Engineer: The target is the Legionella type IV secretion protein Dot: MAAQLDPSSEFAALVKQLQREPDNPGLKQAVVKRLPEMQLLAKTNSLALFRLAQVYSPSSSQHKQMILQSAAQGCTNAMLSACEILLKSGAANDLITAAHYMRLIQSSKDSYIIGLGKKLLEKYPDFAEELKSKEVPYQSTLRFFGVQSESNKENEEKIINRPTV

The starting design is a 90-residue minibinder: SEDMDNLSDEQVEYNLRQKGMTPSQYINIMKSGYRIVLRENKNAPQEDLDSIDRYLTIARKMKREGAPEKDFFKIMVKIYRIVRRLLLER

Structure prediction before any mutation:
């Protein structure tokens, strides 16, 4: 019943079969035959995009790009995969982006992905710490760096609330 | 701002230390500055962005491992200078 409402689910099952038998020529041909249809569907369906991404090597730039795109469109499976990819890089900006997706996962109704997200937090201590960090206000940040955004010296000898004509 | 641009690393470090913040608070405000740069300075050179990112990663490791305060503030000065410059140029 639910599979009828998700045209990409049959493709996902086929890709899983191919992953178990990667040298099976019949499975390869069946996946390739469906690629044009799936590429078209993935333009408007984030879950289909996530499922299409599984065709590519997990280490490839194509896979990473498709996962990040699917996550940005709201697919919770892709959000978790994005966290895993971003956390492997170790970059501070990637840590921040991973925390963004983890907050979206935690606010979702997807209890399975939420549960997997908890395991990911246990694996990366810096990730758990980043998730707990509090935002510093924009103006406080600018003041810390000495970069004023409005008329700073609010008043001095030439304080004029109104133009002198 | 011209006065800040002419200060030695030791003088910038002194000014940063006077804020009296914890290592976590310093890292957090440096991260906040980095995020503003990423959002508001689309012309920021990638080399500068990569440097900030690398220094933030080093700073988190220093905090986790209890590195000497002197070494931590050397990293804070590096982040401060790059972020300040990129904010002024946005």

How does it sit?

Analyst: Every structure and binding outcome here is a prediction, not a measurement. Residues we number above 90 are the target's, the rest the binder's. Binder helices 1, 2 and 4 gather around target Phe144 and Phe145. Helix 2 also runs past Ile96 and Thr141, while helix 3 meets Ala92 and Asp126.

Engineer: What does Asn28Arg + Lys63Arg do? Binder Asn28 hydrogen-bonds to the target's Lys134 backbone, and Lys63 has no steady partner.

Analyst: Predicted affinity decreases. Arg63 forms a salt bridge with Asp126, while Arg28 rests against Ser133 and Val136. Losing the backbone bond may outweigh the new bridge.

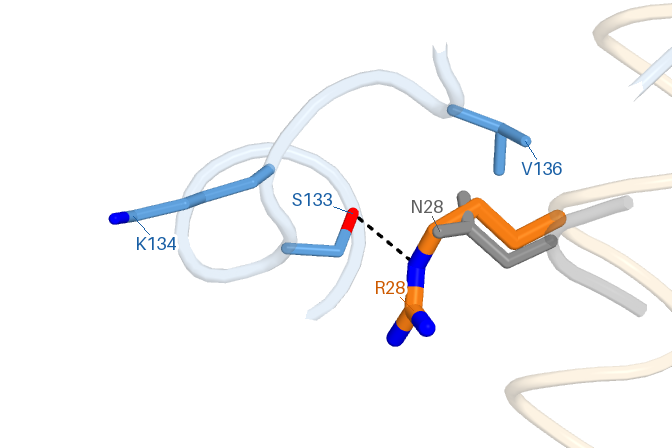
Asn28Arg near target Ser133, Lys134 and Val136, with the old side chain gray, the new orange and target residues blue. Only one of the repeated predictions is pictured each time, with dashes for its possible hydrogen bonds; a bond that most other predictions lack is treated as absent in the text.

Engineer: And Lys31His + Ser32Asn + Arg39Phe? Lys31 pairs with Glu130, Ser32 hydrogen-bonds to Thr141, and Arg39 grazes Tyr138.

Analyst: The modelled interaction gets weaker. His31 and Asn32 find backbone hydrogen bonds and Lys63 gains a salt bridge, but the bridges from positions 31 and 64 disappear, perhaps a poor trade.

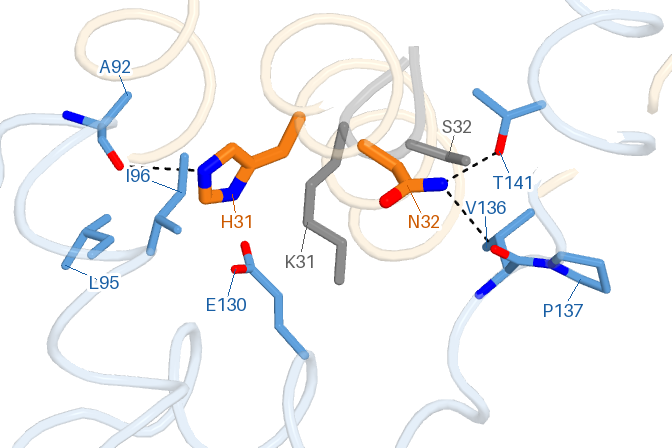
Ser32Asn and Lys31His near target Ala92, Glu130, Val136 and Thr141.

Engineer: Leu38Phe + Tyr80Phe + Leu87Met? Leu38 brushes Asn93, Tyr80 lies against Phe144 and Phe145, and Leu87 against Phe145 and Val147.

Analyst: Predicted binding is essentially unchanged, so the starting design stays. Met87 adds Leu142, but these side chains otherwise seem to do the same jobs.

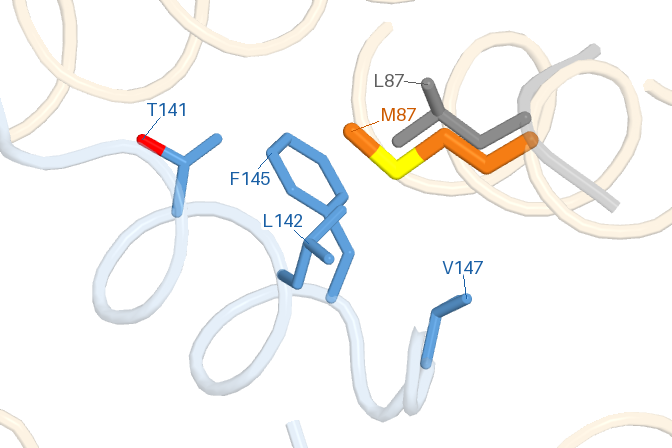
Leu87Met near target Leu142, Phe145 and Val147.

Engineer: What about Ile29Leu + Arg60Ser + Arg84Ile? Ile29 touches Val136, Thr141 and Phe144, Arg60 touches Ala92 and Leu95, and Arg84 bonds to the backbone of Phe145 and Gly146.

Analyst: Predicted binding is reduced. Leu29 misses Thr141, Ser60 has no stable contact, and Ile84 meets Phe145 without hydrogen bonding. Any of these losses could contribute.

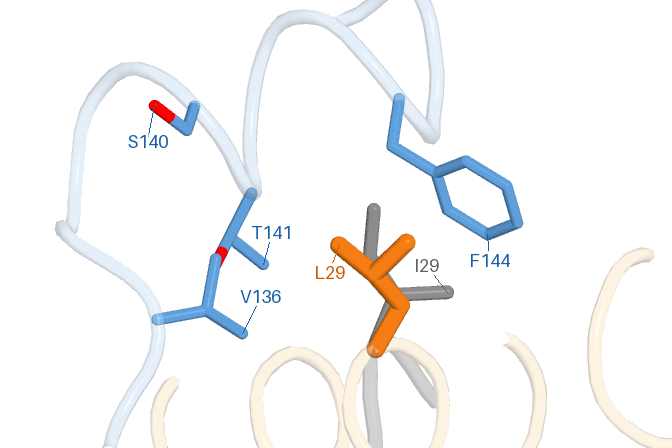
Ile29Leu near target Val136, Thr141 and Phe144.

Engineer: Asn28Tyr + Lys31His + Arg35Tyr? The old residues contact Lys134, Glu130 and Ile96, respectively.

Analyst: This mutant's predicted affinity decreases. Tyr28 keeps the backbone bond, and His31 and Tyr35 both meet Ile96, which may not repay the lost Glu130 salt bridge.

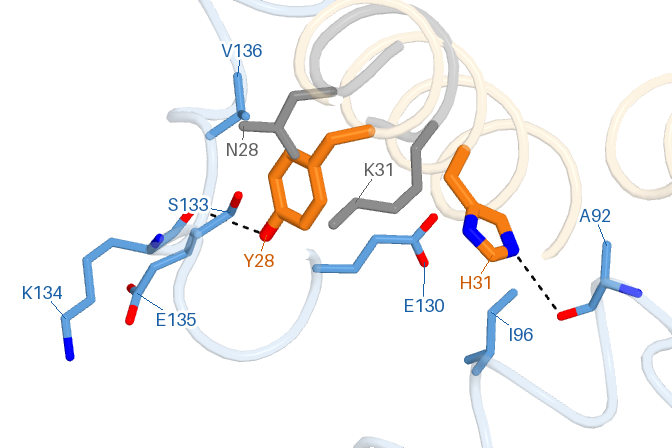
Asn28Tyr and Lys31His near target Ile96, Glu130 and Lys134.

Engineer: Ile29Val + Lys31Leu + Arg60Ser? Their present partners include Thr141, Glu130 and Leu95, in that order.

Analyst: The modelled interaction weakens. Leu31 trades its salt bridge for Ile96, Val29 loses Thr141, and Ser60 loses its partners, so shortened side chains are a plausible cause.

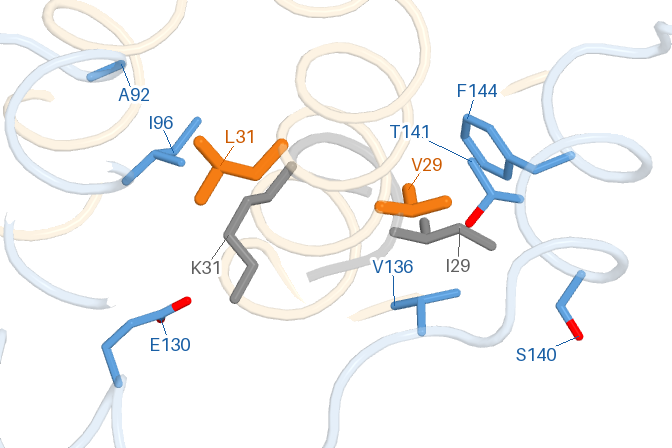
Ile29Val and Lys31Leu near target Ile96, Glu130, Thr141 and Phe144.

Engineer: Arg39Gln + Tyr80Phe? Arg39 skims Tyr138, and Tyr80 sits against Phe144 and Phe145.

Analyst: Predicted binding is improved, making this the best design so far. Phe80 keeps both aromatic neighbours, Gln39 has no steady partner, and Arg60 now leans on Glu130. The tyrosine hydroxyl looks dispensable, but neither change can be credited alone.

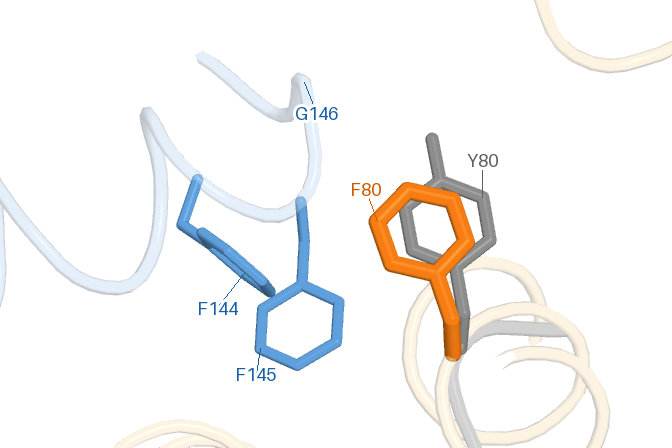
Tyr80Phe near target Phe144, Phe145 and Gly146.

Engineer: From there, Met4Leu + Ser24Asp + Arg60Leu? Of the three, only Arg60 has a steady partner, Glu130, with which it forms a salt bridge.

Analyst: Predicted affinity decreases sharply. Leu4 only grazes the target, and Asp24 and Leu60 make no lasting contact. Losing the positive charge beside Glu130 is a likely cost.

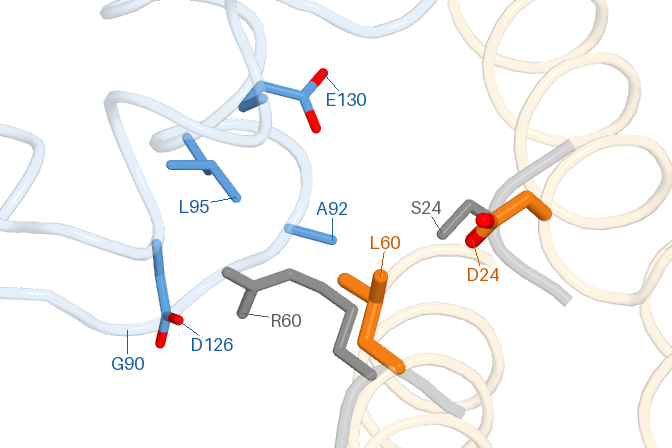
Arg60Leu and Ser24Asp near target Leu95, Asp126 and Glu130.

Engineer: Tyr34Phe + Arg60Leu? Tyr34 covers Ala92, Asn93 and Ile96, while Arg60 holds Glu130.

Analyst: The modelled interaction gets much weaker. Phe34 retains only Ile96, and Leu60 again finds no partner. The shared change points toward position 60, without isolating it.

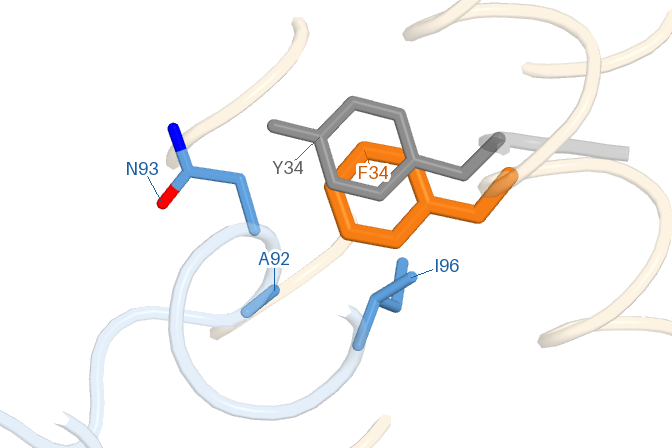
Tyr34Phe near target Ala92, Asn93 and Ile96.

Engineer: How about Lys31Leu + Lys63Arg + Leu88Lys? Lys31 pairs with Glu130, Lys63 just reaches it, and Leu88 touches Val147.

Analyst: Predicted affinity increases, and all three carry forward. Leu31 meets hydrophobic Ile96, Lys88 keeps Val147, and Arg63 bridges both Asp126 and Glu130. Binder Ser24, Ile27 and Asn28 also gain contacts at Glu129 or Glu130. Lys31Leu and Lys63Arg each appeared in a losing mutant; together, arginine may take over the acid that position 31 releases.

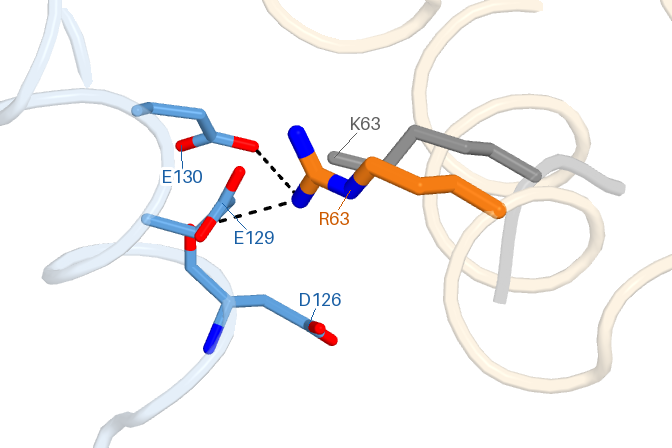
Lys63Arg near target Asp126, Glu129 and Glu130.

Engineer: Arg63Asn + Arg64Glu + Lys88Arg? Both arginines pair with Asp126, Arg63 also with Glu130, and Lys88 rests on Val147.

Analyst: Predicted binding is greatly reduced. Arg88 keeps Val147, but Asn63 disengages and Glu64 puts a negative charge beside Asp126, probably replacing attraction with repulsion.

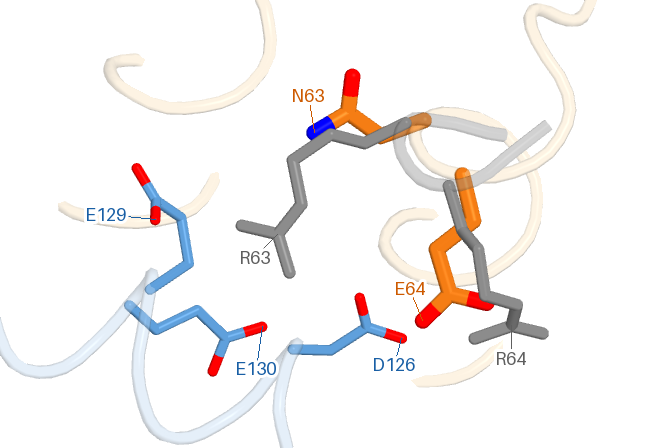
Arg63Asn and Arg64Glu near target Asp126, Glu129 and Glu130.

Engineer: Tyr34Phe + Arg60Lys? Tyr34 spans Ala92, Asn93 and Ile96, and Arg60 touches Leu95 while bridging to Glu130.

Analyst: There is a large decrease in predicted affinity. Phe34 keeps only Ala92, and Lys60 shifts to Asp126 without a salt bridge. Charge alone may not replace arginine's reach, though the missing tyrosine hydroxyl could also matter.

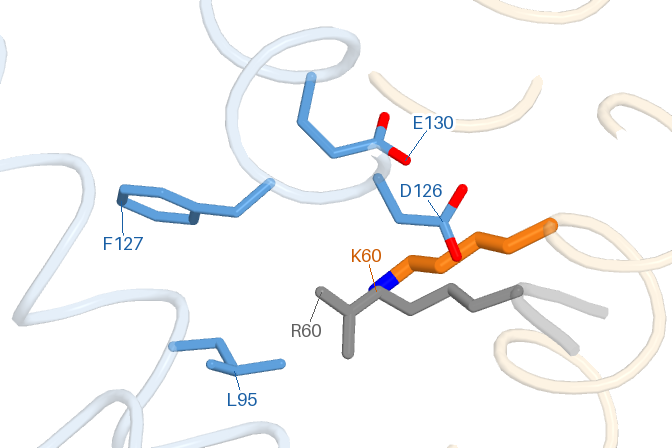
Arg60Lys near target Leu95, Asp126 and Glu130.

Engineer: Leu38Ile + Arg90Phe? Leu38 touches Asn93, and the binder's terminal Arg90 bonds to the Gln148 backbone and lies along Ser149 and Glu150.

Analyst: The modelled interaction gets weaker. Ile38 keeps Asn93, whereas Phe90 merely brushes Tyr138, suggesting that the terminal polar contacts were useful.

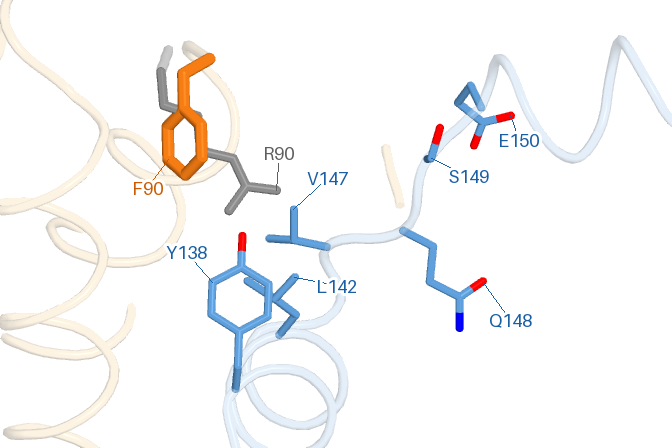
Arg90Phe near target Tyr138, Gln148, Ser149 and Glu150.

Engineer: And Ser24Thr + Arg35Gln + Phe80Leu? Ser24 hydrogen-bonds to Glu129, Arg35 touches Ile96, and Phe80 meets Phe144 and Phe145.

Analyst: The modelled interaction gets stronger, and this becomes the best design so far. Thr24 keeps the bond and adds packing against Glu129, Gln35 keeps Ile96, and Leu80 retains only Phe145. Threonine's extra methyl may help, but the contacts don't fully explain the gain.

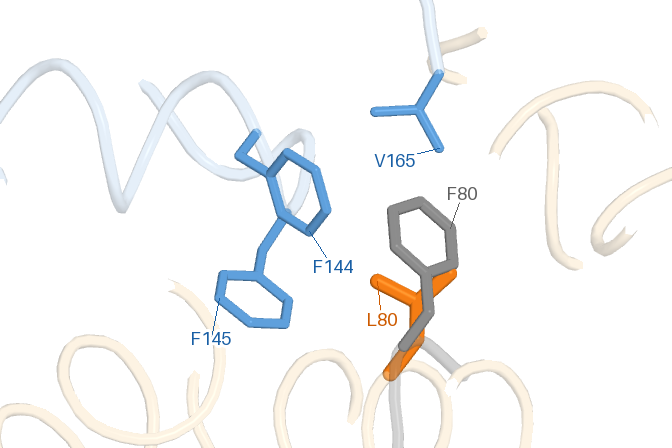
Phe80Leu near target Phe144 and Phe145.

Engineer: Asn28Asp + Tyr34Lys + Arg60Thr? Asn28 now bonds to Glu130's backbone, Arg60 pairs with its side chain, and Tyr34 covers the Ala92 patch.

Analyst: Predicted binding is much reduced, and the binder sits differently. Lys34 has no stable partner, while Asp28 and Thr60 scarcely reach the target. Removing several anchors together probably unsettles the pose.

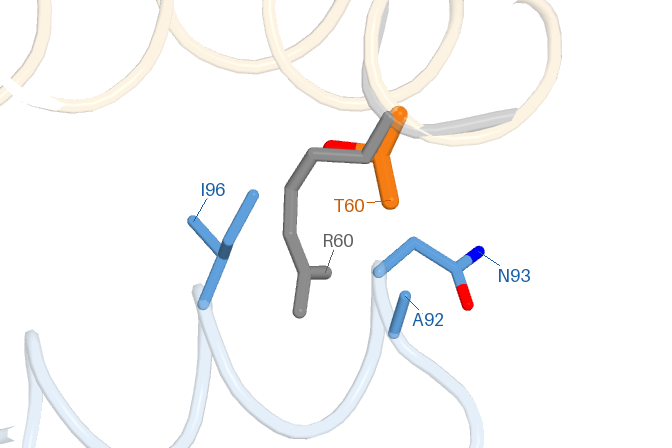
Arg60Thr near target Ala92, Asn93 and Ile96, with the old binder laid onto the new pose.

Engineer: Ile29Thr + Leu80Val? Ile29 contacts Val136, Thr141 and Phe144, and Leu80 contacts Phe145.

Analyst: Predicted affinity stays about level, and neither change is kept. Thr29 retains only Phe144 and Val80 still meets Phe145, which may be enough.

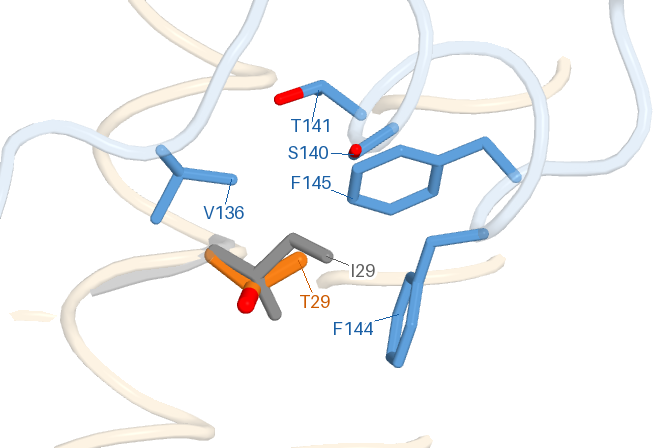
Ile29Thr near target Val136, Thr141 and Phe144.

Engineer: Met4Phe + Leu38Lys + Arg90Glu? Leu38 rests on Asn93, Met4 skims Phe144 and Phe145, and Arg90 now grazes Tyr138, Leu142 and Val147.

Analyst: Predicted binding is reduced. Lys38 keeps Asn93, Phe4 and Glu90 have no steady contact, and binder Tyr34 loses Ile96. These small losses offer no clear single cause.

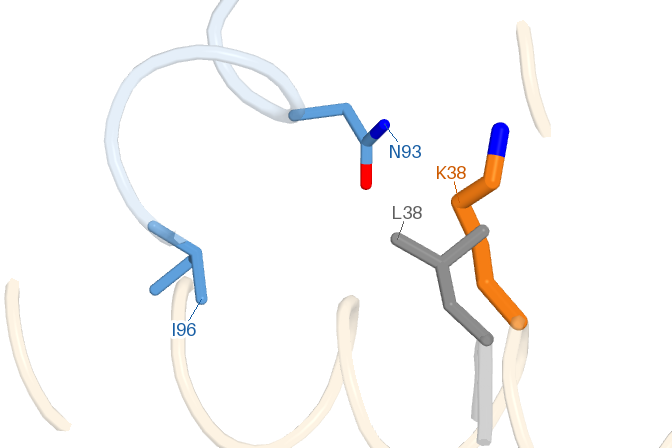
Leu38Lys near target Asn93 and Ile96.

Engineer: Asn28Gln + Gln35Arg + Arg60Ser? Asn28 and Arg60 both engage Glu130, and Gln35 touches Ile96.

Analyst: Predicted affinity decreases steeply. Gln28 and Arg35 make only glancing contacts, Ser60 disengages, and binder Thr24 and Ile27 lose Glu129 and Glu130. The contacts around these acids seem to depend on one another.

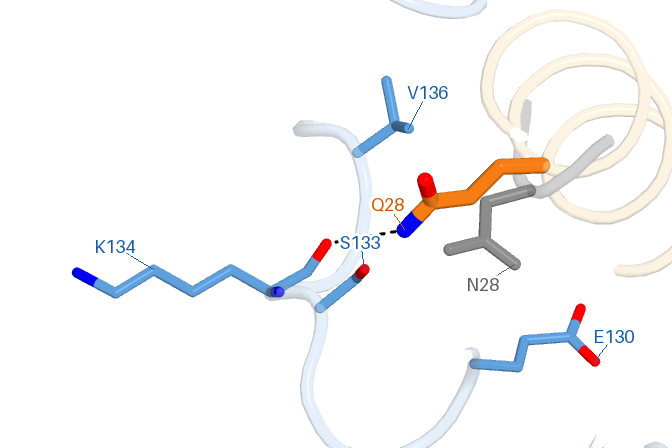
Asn28Gln near target Glu130, Ser133, Lys134 and Val136.

Engineer: Which design is best overall?

Analyst: It carries Ser24Thr + Lys31Leu + Arg35Gln + Arg39Gln + Lys63Arg + Tyr80Leu + Leu88Lys. Its predicted binding is greatly improved over the start, and the interface is modelled with confidence: SEDMDNLSDEQVEYNLRQKGMTPTQYINIMLSGYQIVLQENKNAPQEDLDSIDRYLTIARKMRREGAPEKDFFKIMVKILRIVRRLLKER

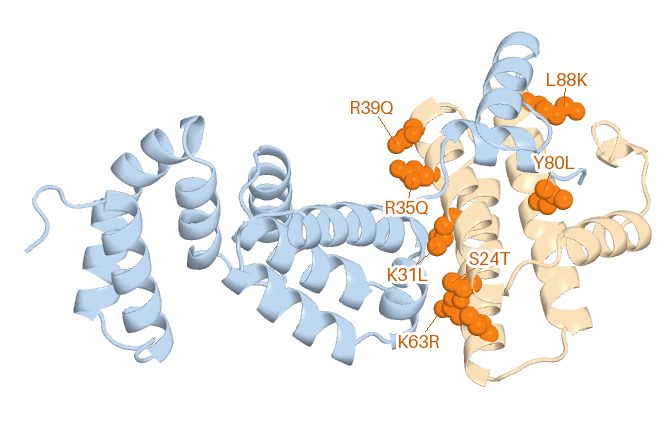
The final complex, with the target pale blue, the binder pale orange and side chains that differ from the start as orange spheres.

Engineer: So what does this target want from a binder?

Analyst: The predictions favor arginines at binder positions 60, 63 and 64, facing target Asp126 and Glu130, supported by small hydrogen-bonding side chains: Thr24 against Glu129 and Asn28 against the Glu130 backbone. Around target Ala92, Asn93 and Ile96, they favor Tyr34 and, when Arg63 is present, Leu31.

Target Phe144 and Phe145 take a hydrophobic cover from binder positions 16, 21, 29, 30, 80, 83 and 87. Several of those were never varied, but 29 and 80 tolerate smaller residues, and 80 need not be aromatic.

The predictions argue against putting an acid beside Asp126, or replacing Asn28, Tyr34 or Arg60, even conservatively. Every mutant that did so had weaker predicted binding, although each carried other changes too.